The target was translation initiation factor IF-5A from a Thorarchaeota archaeon: MMIDDEPCRVISMDKSKPGKHGAAKANIIAVGFFDNRKRNVIMPADRMVDVPVIDKRSATVIADTGENFSLMDSETFETYDIPKPIDQEILSQIELNCSVEVWDVMGRKVITRVKTA

The starting binder was an antibody Fv: VH: EVQLQESGPSLVKPSQTLSLTCSVTGDSITNVFWSWIRKFPGNKLEYMGYISIRGRASYHPSLKSRISITRDTSKNQYYLQLNSVTTEDTATYYCARGSLDYWGQGTSVTVSS VL: DIVLTQSPATLSVTPGDSVSLSCRASQSIGSLLHWYQQKSHESPRLLIKYASTLQSGIPSRFSGSGSGTDFTLSINSVETEDFGMYFCQQAFTALYTFGGGTKLEIK

Folding the sequences together gives this model.
């Protein structure tokens, strides 16, 4: 879902209805795909929200450039740099020549997992 | 600014073990891959291997039986050990950051009786 | 192993000349080729990454071109500081390999 123009993944949602005629509220906790920051948003439970377009790609890690990894897309063979994942569990699994899943979220890219060999 | 400095012996006898240290300053060695490269007489460069973020090393197949790359993150150093050296291991040895964008000054090692 | 063949082995020029150095790969590597300069008593320096991208801090007289198996490093108007060894490196797969080098020397 989009929160303040930032694509986020919902990690919890609690609905409450404080009375027979009160509007249901949703208490949503979400984490940004790119900044990994938690957001707590309260909104009407029936509100329509924007959903970001996600394109899931496969790529090979070909270099470590210090702040970034250089990847080669498995279908197009396009080479691009991507920031190293903030998640240390993902980061620690990366090796040269390994395959990774990359989510392209509205033109911004993030490594989401290391694929098993 | 990231700086790398190799250290170790300049002369090693055949059959002995070559041990080199790369000291890194200006950045932490965590969360980056680190490499060893050597240049033979005659200007041939060989990529020897690297140590990954989790501390796993990967090696050139021709060296795999006698090479070891390790690190000590508390000292901000990583190491090369090459066992059972011969005169063919005479080279200048370089440490380098992941994508080979930063190199050490190199250390000349001669293997001779 | 991916073999990189550099030619010529030695190139003798006068400062101000423009030159081209060749690197040929034994298989297609796309644009995944880097160029390094190494002067006497110095470590290698990255000049060009991914066949044609100039590394930050490198003079614009350096340029790279090519893809697949044939790659060229060009130096427009060679300066006295440019003399030394030039190596290509494949970045297509670890563990990386290097060409045999081209020596650029003063005529």

Binder residues are marked HC (heavy chain) or LC (light chain) and numbered sequentially along each chain; unmarked residues are the target's. All structures and outcomes here were predicted, with no affinity measurements behind them.

The site combined strands bearing Ile62, Asp64, Phe69, Ser70 and Met72 with helical Leu91 and the Ile94–Leu96 loop. HC Phe33 packed between Asp64, Phe69 and that loop, CDR-H2 surrounded Glu95, and CDR-L3 reached Leu96 and Asn97.

In round 1, the binder bearing HC R97M+G98L and LC L32Y+Y50I was predicted to underperform the starting design badly. No reliable pose emerged. The mutations removed LC Tyr50's hydrogen bond to Ser70 and enlarged LC Leu32, which had rested on Ile62 and Thr79, but no single cause could be isolated.

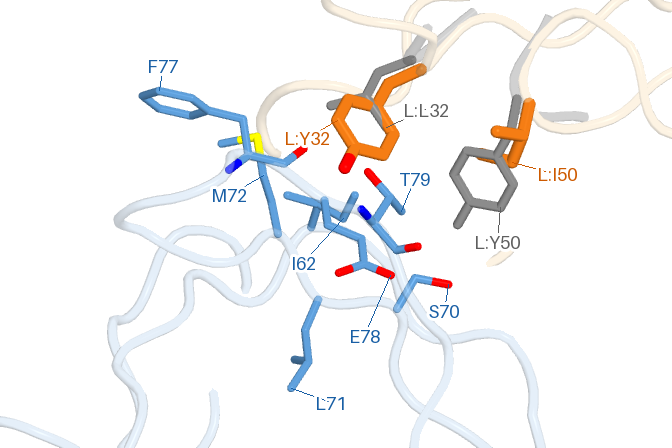
LC L32Y+Y50I laid onto the earlier pose near Ile62, Ser70 and Thr79, with old side chains gray, new ones orange and target residues blue. The close-ups each come from a single predicted structure, whose polar contacts are dashed; the text goes by what most predictions agree on, which may be fewer bonds.

With LC G30L+S31Q in round 2, predicted engagement intensified, and this variant became the current lead. Neither CDR-L1 position had made steady contact before. Now LC Leu30 packed against Met72 and Phe77, while LC Gln31 hydrogen-bonded to the Phe77 backbone. The longer side chains plausibly extended the interface over this hydrophobic patch.

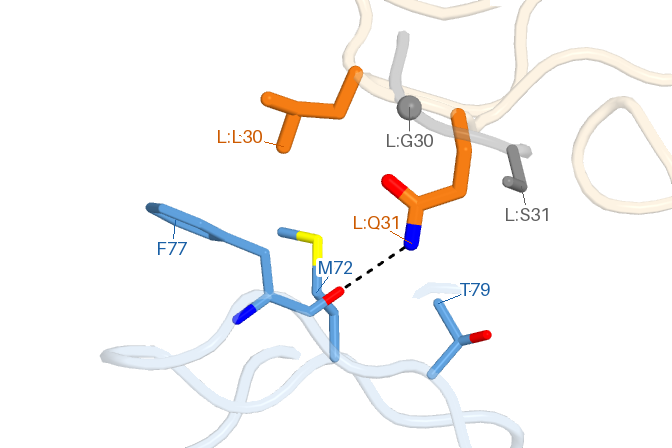
LC G30L+S31Q beside Met72 and Phe77.

On the round 3 prediction, LC L32T+A94I would make binding much weaker. The complex could not be modelled confidently. Threonine may have been too short to cover Ile62 and Met72 as LC Leu32 had, or isoleucine too bulky where LC Ala94 met Leu96 and Asn97.

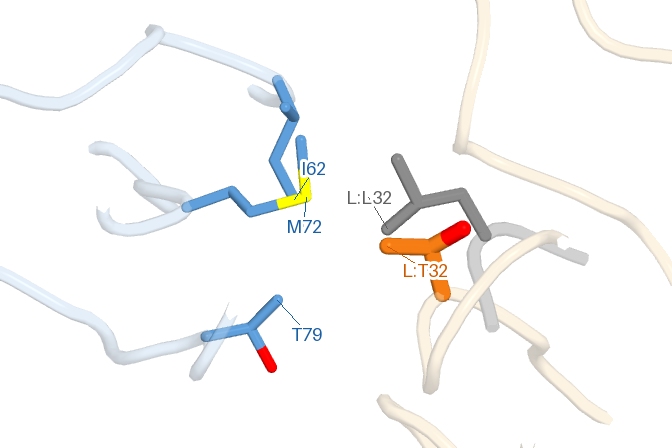
LC L32T beside Ile62 and Met72.

In round 4, HC R56K+D101E improved computed binding and was carried forward. Both mutations preserved charge. HC Lys56 only grazed Glu95, as the arginine had, whereas HC Glu101, one methylene longer than aspartate, now packed against Thr65. HC Ser99 also gained Ala63. Extra reach may have helped, though the mutations were not separated.

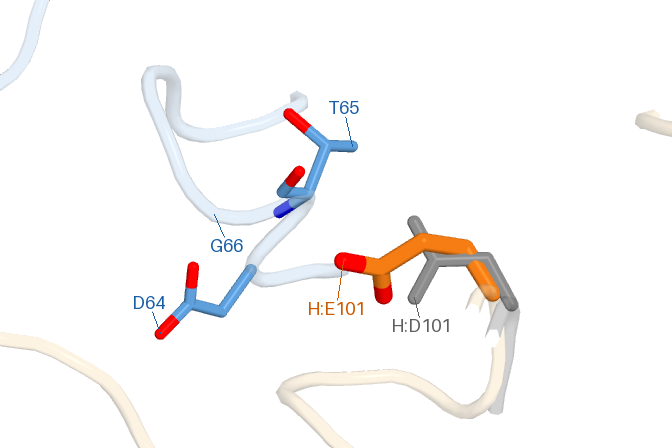
HC D101E near Asp64, Thr65 and Gly66.

The round 5 binder, bearing HC N31R+V32A+S52N and LC A94T, fell far behind the current lead in prediction. HC Arg31 added a hydrogen bond to the Pro85 backbone, HC Ala32 remained marginal, and HC Asn52 still bonded to Glu95. However, LC Thr94 lacked alanine's backbone hydrogen bond to Asn97, and LC Tyr96 lost its bond to Ile62, suggesting a disturbed CDR-L3.

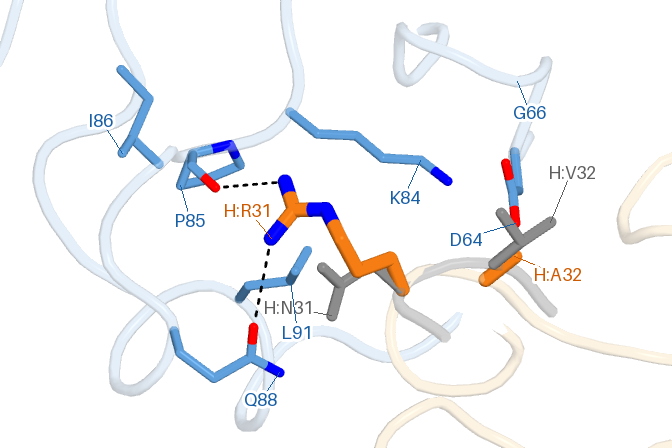
HC N31R+V32A near Lys84, Pro85 and Gln88.

For HC I29V+I53L in round 6, modelled engagement faded. HC position 29 made no steady contact with either side chain. HC Ile53 had packed on Phe69 and Leu91, but leucine kept only Leu91, and HC Asn31 lost Gln88 and Leu91. Isoleucine's branching may have fitted this hydrophobic spot better.

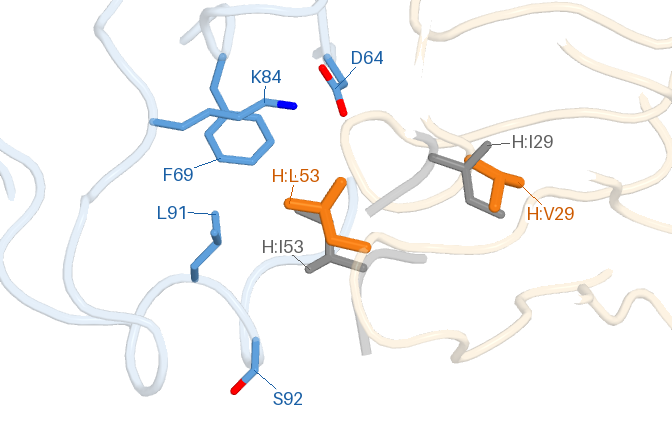
HC I29V+I53L near Phe69 and Leu91.

Round 7 predicted that HC N31S+E101D would weaken binding. HC Ser31 kept the backbone hydrogen bond to Lys84 but lost asparagine's contacts with Gln88 and Leu91. Restoring aspartate at HC 101 gave up the packing on Thr65. Either shortening could have been responsible.

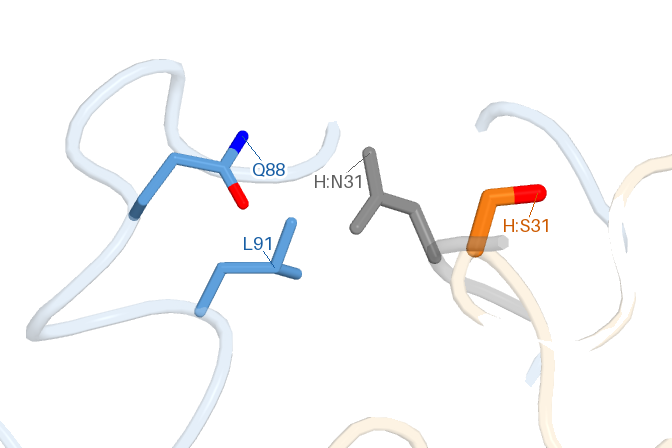
HC N31S beside Gln88 and Leu91.

In round 8, HC I29V+R54G+S58H with LC A91G improved predicted binding and became the current lead. HC Gly54 gave up arginine's salt bridge to Glu95 and its packing on Ser92. Meanwhile HC His58 packed on and hydrogen-bonded to Glu95, where serine had made no steady contact, and HC Phe33 regained Phe69 and Ile94. HC Val29 stayed off the target, and LC 91 still only brushed Ile62. The salt bridge appeared dispensable in this combination.

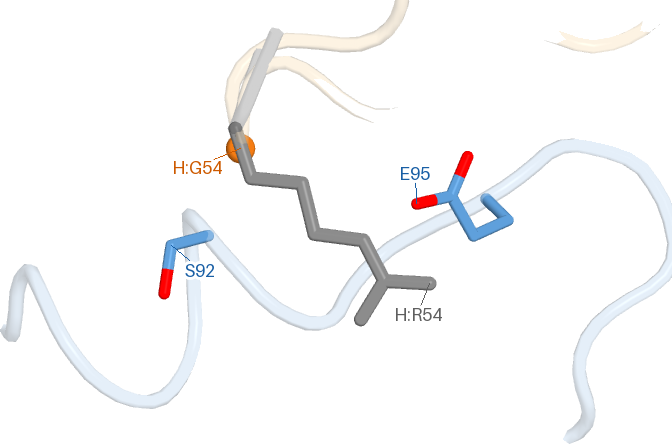
HC R54G beside Ser92 and Glu95.

The round 9 binder, bearing HC H58Y and LC L30Y, was predicted to perform like the current lead, which was retained. Each tyrosine reproduced its predecessor's contacts, with Glu95 for HC 58 and with Met72 and Phe77 for LC 30. Both positions seemed to accept a larger ring, although HC Tyr50 and HC Ser52 lost their bonds to Glu95.

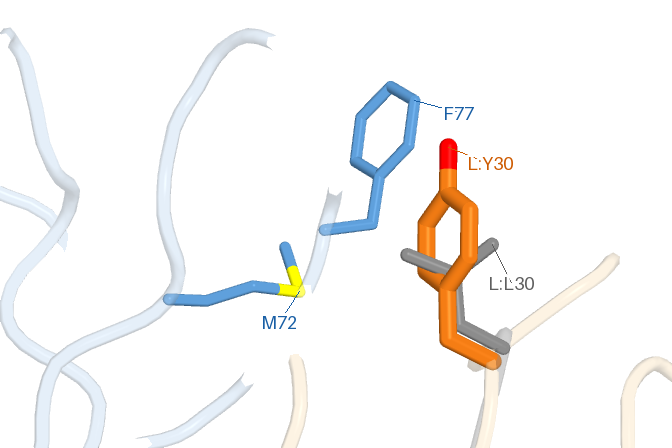
LC L30Y beside Met72 and Phe77.

With HC V32I+G54A and LC G91N+Y96F in round 10, expected engagement declined. HC Ile32 lost valine's packing on Asp64 and Gly66, while HC Ala54 gained Ser92. LC Phe96 still touched Leu96 but lacked the hydroxyl that had bonded to the Ile62 backbone. LC Asn91 supplied a bond there instead, apparently without offsetting the losses.

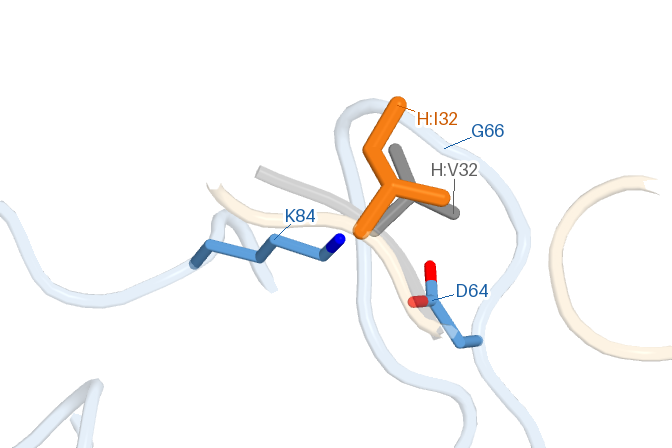
HC V32I near Asp64, Gly66 and Lys84.

On the round 11 prediction, HC F33R+E101L would make binding far weaker. No convincing pose was found. HC Glu101 had by then only skimmed Thr65, whereas HC Phe33 had packed against Asp64, Phe69, Ile94, Glu95 and Leu96. Placing a charge among those hydrophobic side chains was the likelier problem.

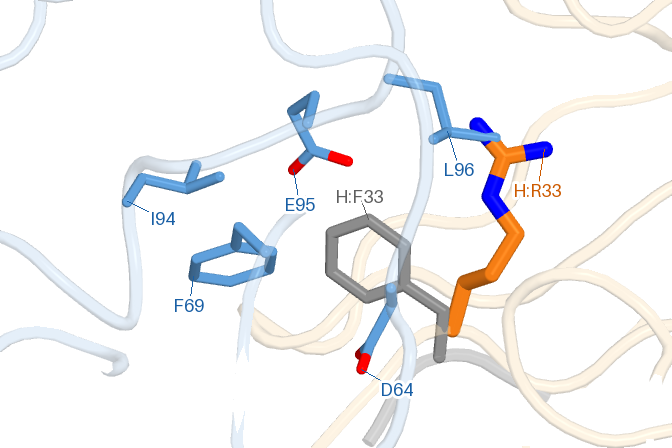
HC F33R laid onto the earlier pose near Phe69, Ile94 and Leu96.

In round 12, HC N31S+G54Q reduced computed binding. HC Ser31 preserved the backbone bond to Lys84, and HC Gln54 added a hydrogen bond to Glu95 that glycine had lacked. Only HC Lys56's packing on Glu95 disappeared, so the contacts did not clearly explain the decline.

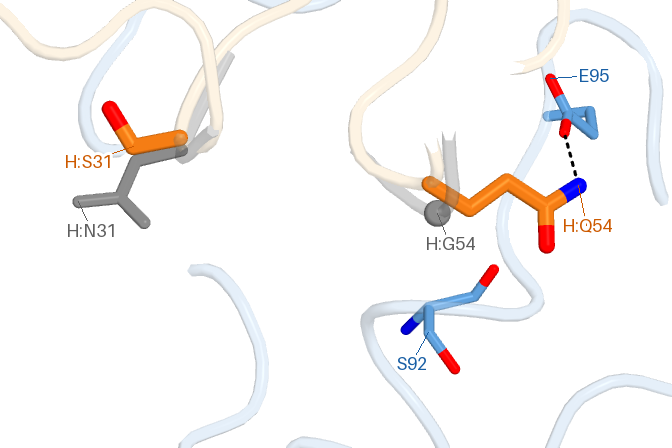
HC N31S+G54Q, with Ser92 and Glu95.

The round 13 binder, bearing LC L32N+A94N, underperformed the current lead in the model. Polar LC Asn32 lost leucine's packing on Ile62 and Met72. LC Asn94 touched Leu96 and Asn97 but, like threonine earlier, lacked the backbone bond to Asn97. HC Lys56 gained a salt bridge to Glu95, while HC Tyr50 and HC Ser52 lost their bonds to it.

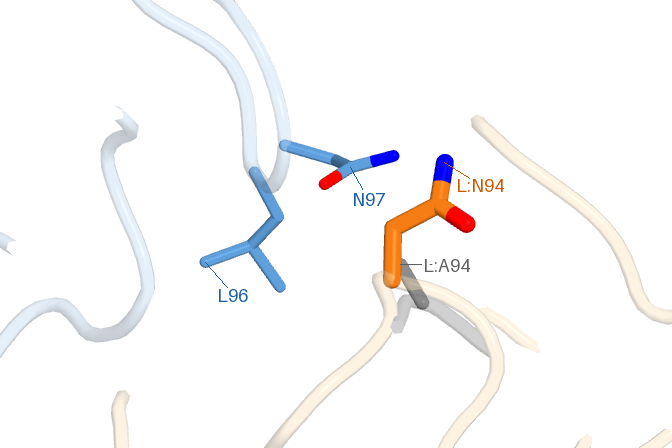
LC A94N beside Leu96 and Asn97.

For HC V32D with LC F92G in round 14, predicted engagement fell sharply. The pose was too uncertain to read. HC Val32 had packed on Asp64 and Gly66, so aspartate risked charge repulsion. Glycine may also have loosened CDR-L3, where LC Phe92's backbone had bonded to Asn97.

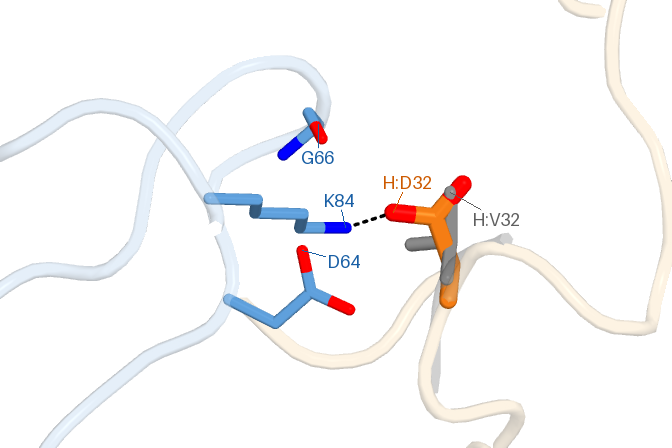
HC V32D near Asp64 and Gly66.

Round 15 predicted that HC S52E+G98V would weaken binding greatly. No dependable pose resulted. HC Ser52 had hydrogen-bonded to Glu95, which a glutamate would probably repel. HC Gly98 lay just beside Asp64 and may have had no room for a side chain, consistent with round 1.

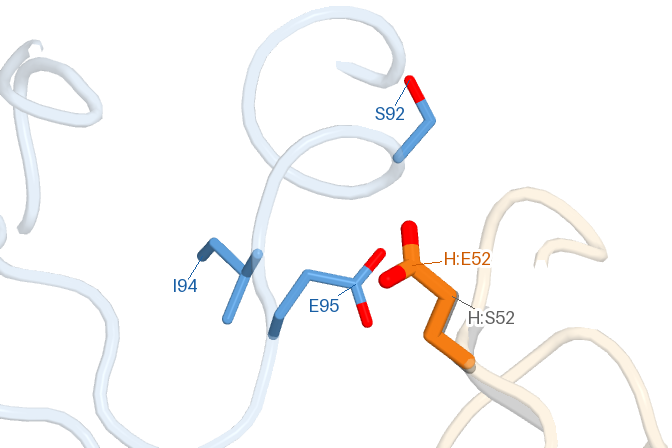
HC S52E laid onto the earlier pose near Glu95.

In round 16, HC F33D with LC L30M+T93H+Y96F greatly reduced predicted binding. The binder could not be placed confidently. Trading the central HC Phe33 ring for an acid near Asp64 and Glu95 was the main suspect. The LC mutations also altered the side chains facing Met72, Phe77 and Asn97 and removed the hydroxyl bonding to Ile62.

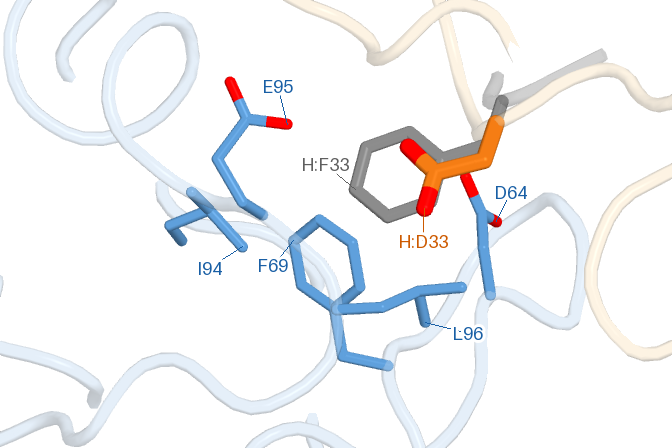
HC F33D laid onto the earlier pose near Asp64, Phe69 and Glu95.

The round 17 binder, bearing HC Y50F and LC G91D+F92L+A94S, was predicted to do far worse than the current lead. It yielded no trustworthy pose. Phenylalanine lacked the hydroxyl through which HC Tyr50 had bonded to Glu95 and the Leu96 backbone. The CDR-L3 mutations added a charge near Ile62 and changed both residues whose backbones had held Asn97, leaving the cause unresolved.

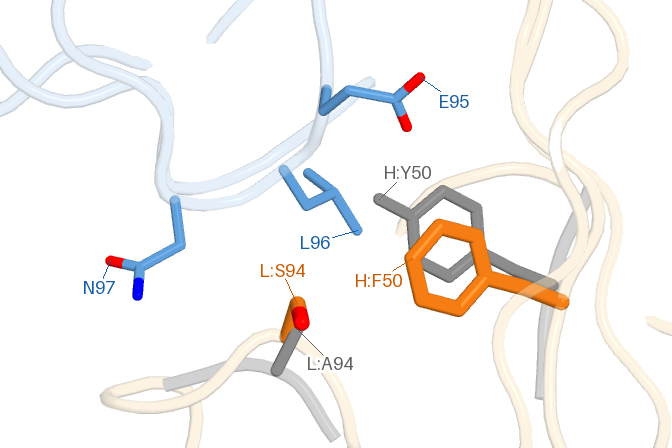
HC Y50F and LC A94S near Glu95, Leu96 and Asn97.

With HC K56S and LC T93Q in round 18, expected engagement remained steady, and the current lead stayed. HC Ser56 lost lysine's packing on Glu95, and HC Tyr50 and HC Ser52 lost their bonds to it. LC 93 stayed at the fringe of Asn97. The contacts did not show why these losses were tolerated.

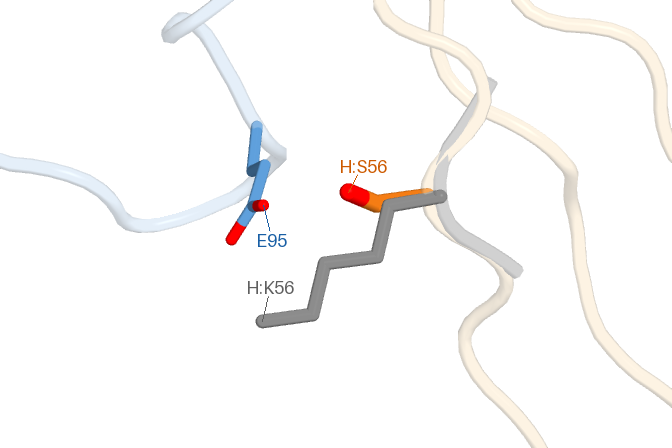
HC K56S beside Glu95.

The best design came from round 8 and carried HC I29V+R54G+R56K+S58H+D101E and LC G30L+S31Q+A91G. Its predicted binding was far better than the start's, with moderate confidence in the interface.

Final sequence: VH: EVQLQESGPSLVKPSQTLSLTCSVTGDSVTNVFWSWIRKFPGNKLEYMGYISIGGKAHYHPSLKSRISITRDTSKNQYYLQLNSVTTEDTATYYCARGSLEYWGQGTSVTVSS VL: DIVLTQSPATLSVTPGDSVSLSCRASQSILQLLHWYQQKSHESPRLLIKYASTLQSGIPSRFSGSGSGTDFTLSINSVETEDFGMYFCQQGFTALYTFGGGTKLEIK

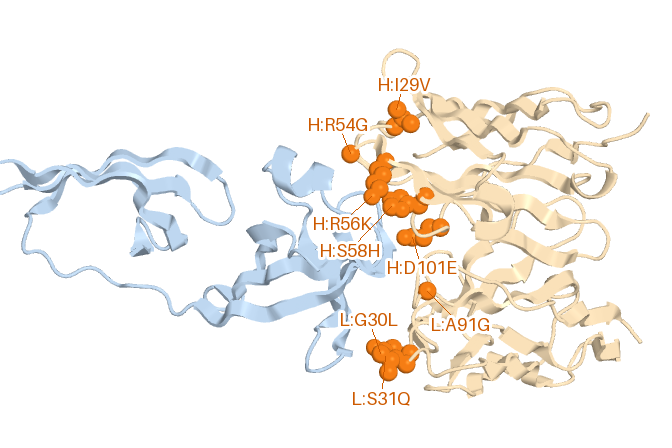
The final complex, with the target pale blue, the binder pale orange and side chains differing from the start as orange spheres.

Although mutations were always tested in groups, the predictions favored a hydrophobic core: phenylalanine at HC 33 against Phe69, Ile94 and Leu96, isoleucine at HC 53 against Phe69 and Leu91, and valine at HC 32 beside Asp64. On the strands they favored leucine at LC 32, leucine or tyrosine at LC 30 over Met72 and Phe77, and glutamine at LC 31 reaching the Phe77 backbone.

Glu95 was well served by hydrogen-bonding partners at HC Tyr50, HC Ser52 and HC 58 (histidine or tyrosine), with no salt bridge required. The better models also kept target backbone bonds from HC Ser99 to Asp64 and from LC Tyr96 to Ile62, along with alanine at LC 94 beside Asn97. HC 56 and LC 93 looked more permissive. The predictions argued against charges at HC 33, acids at HC 32 or HC 52, bulk at HC 98 or LC 94, and small polar residues at LC 32.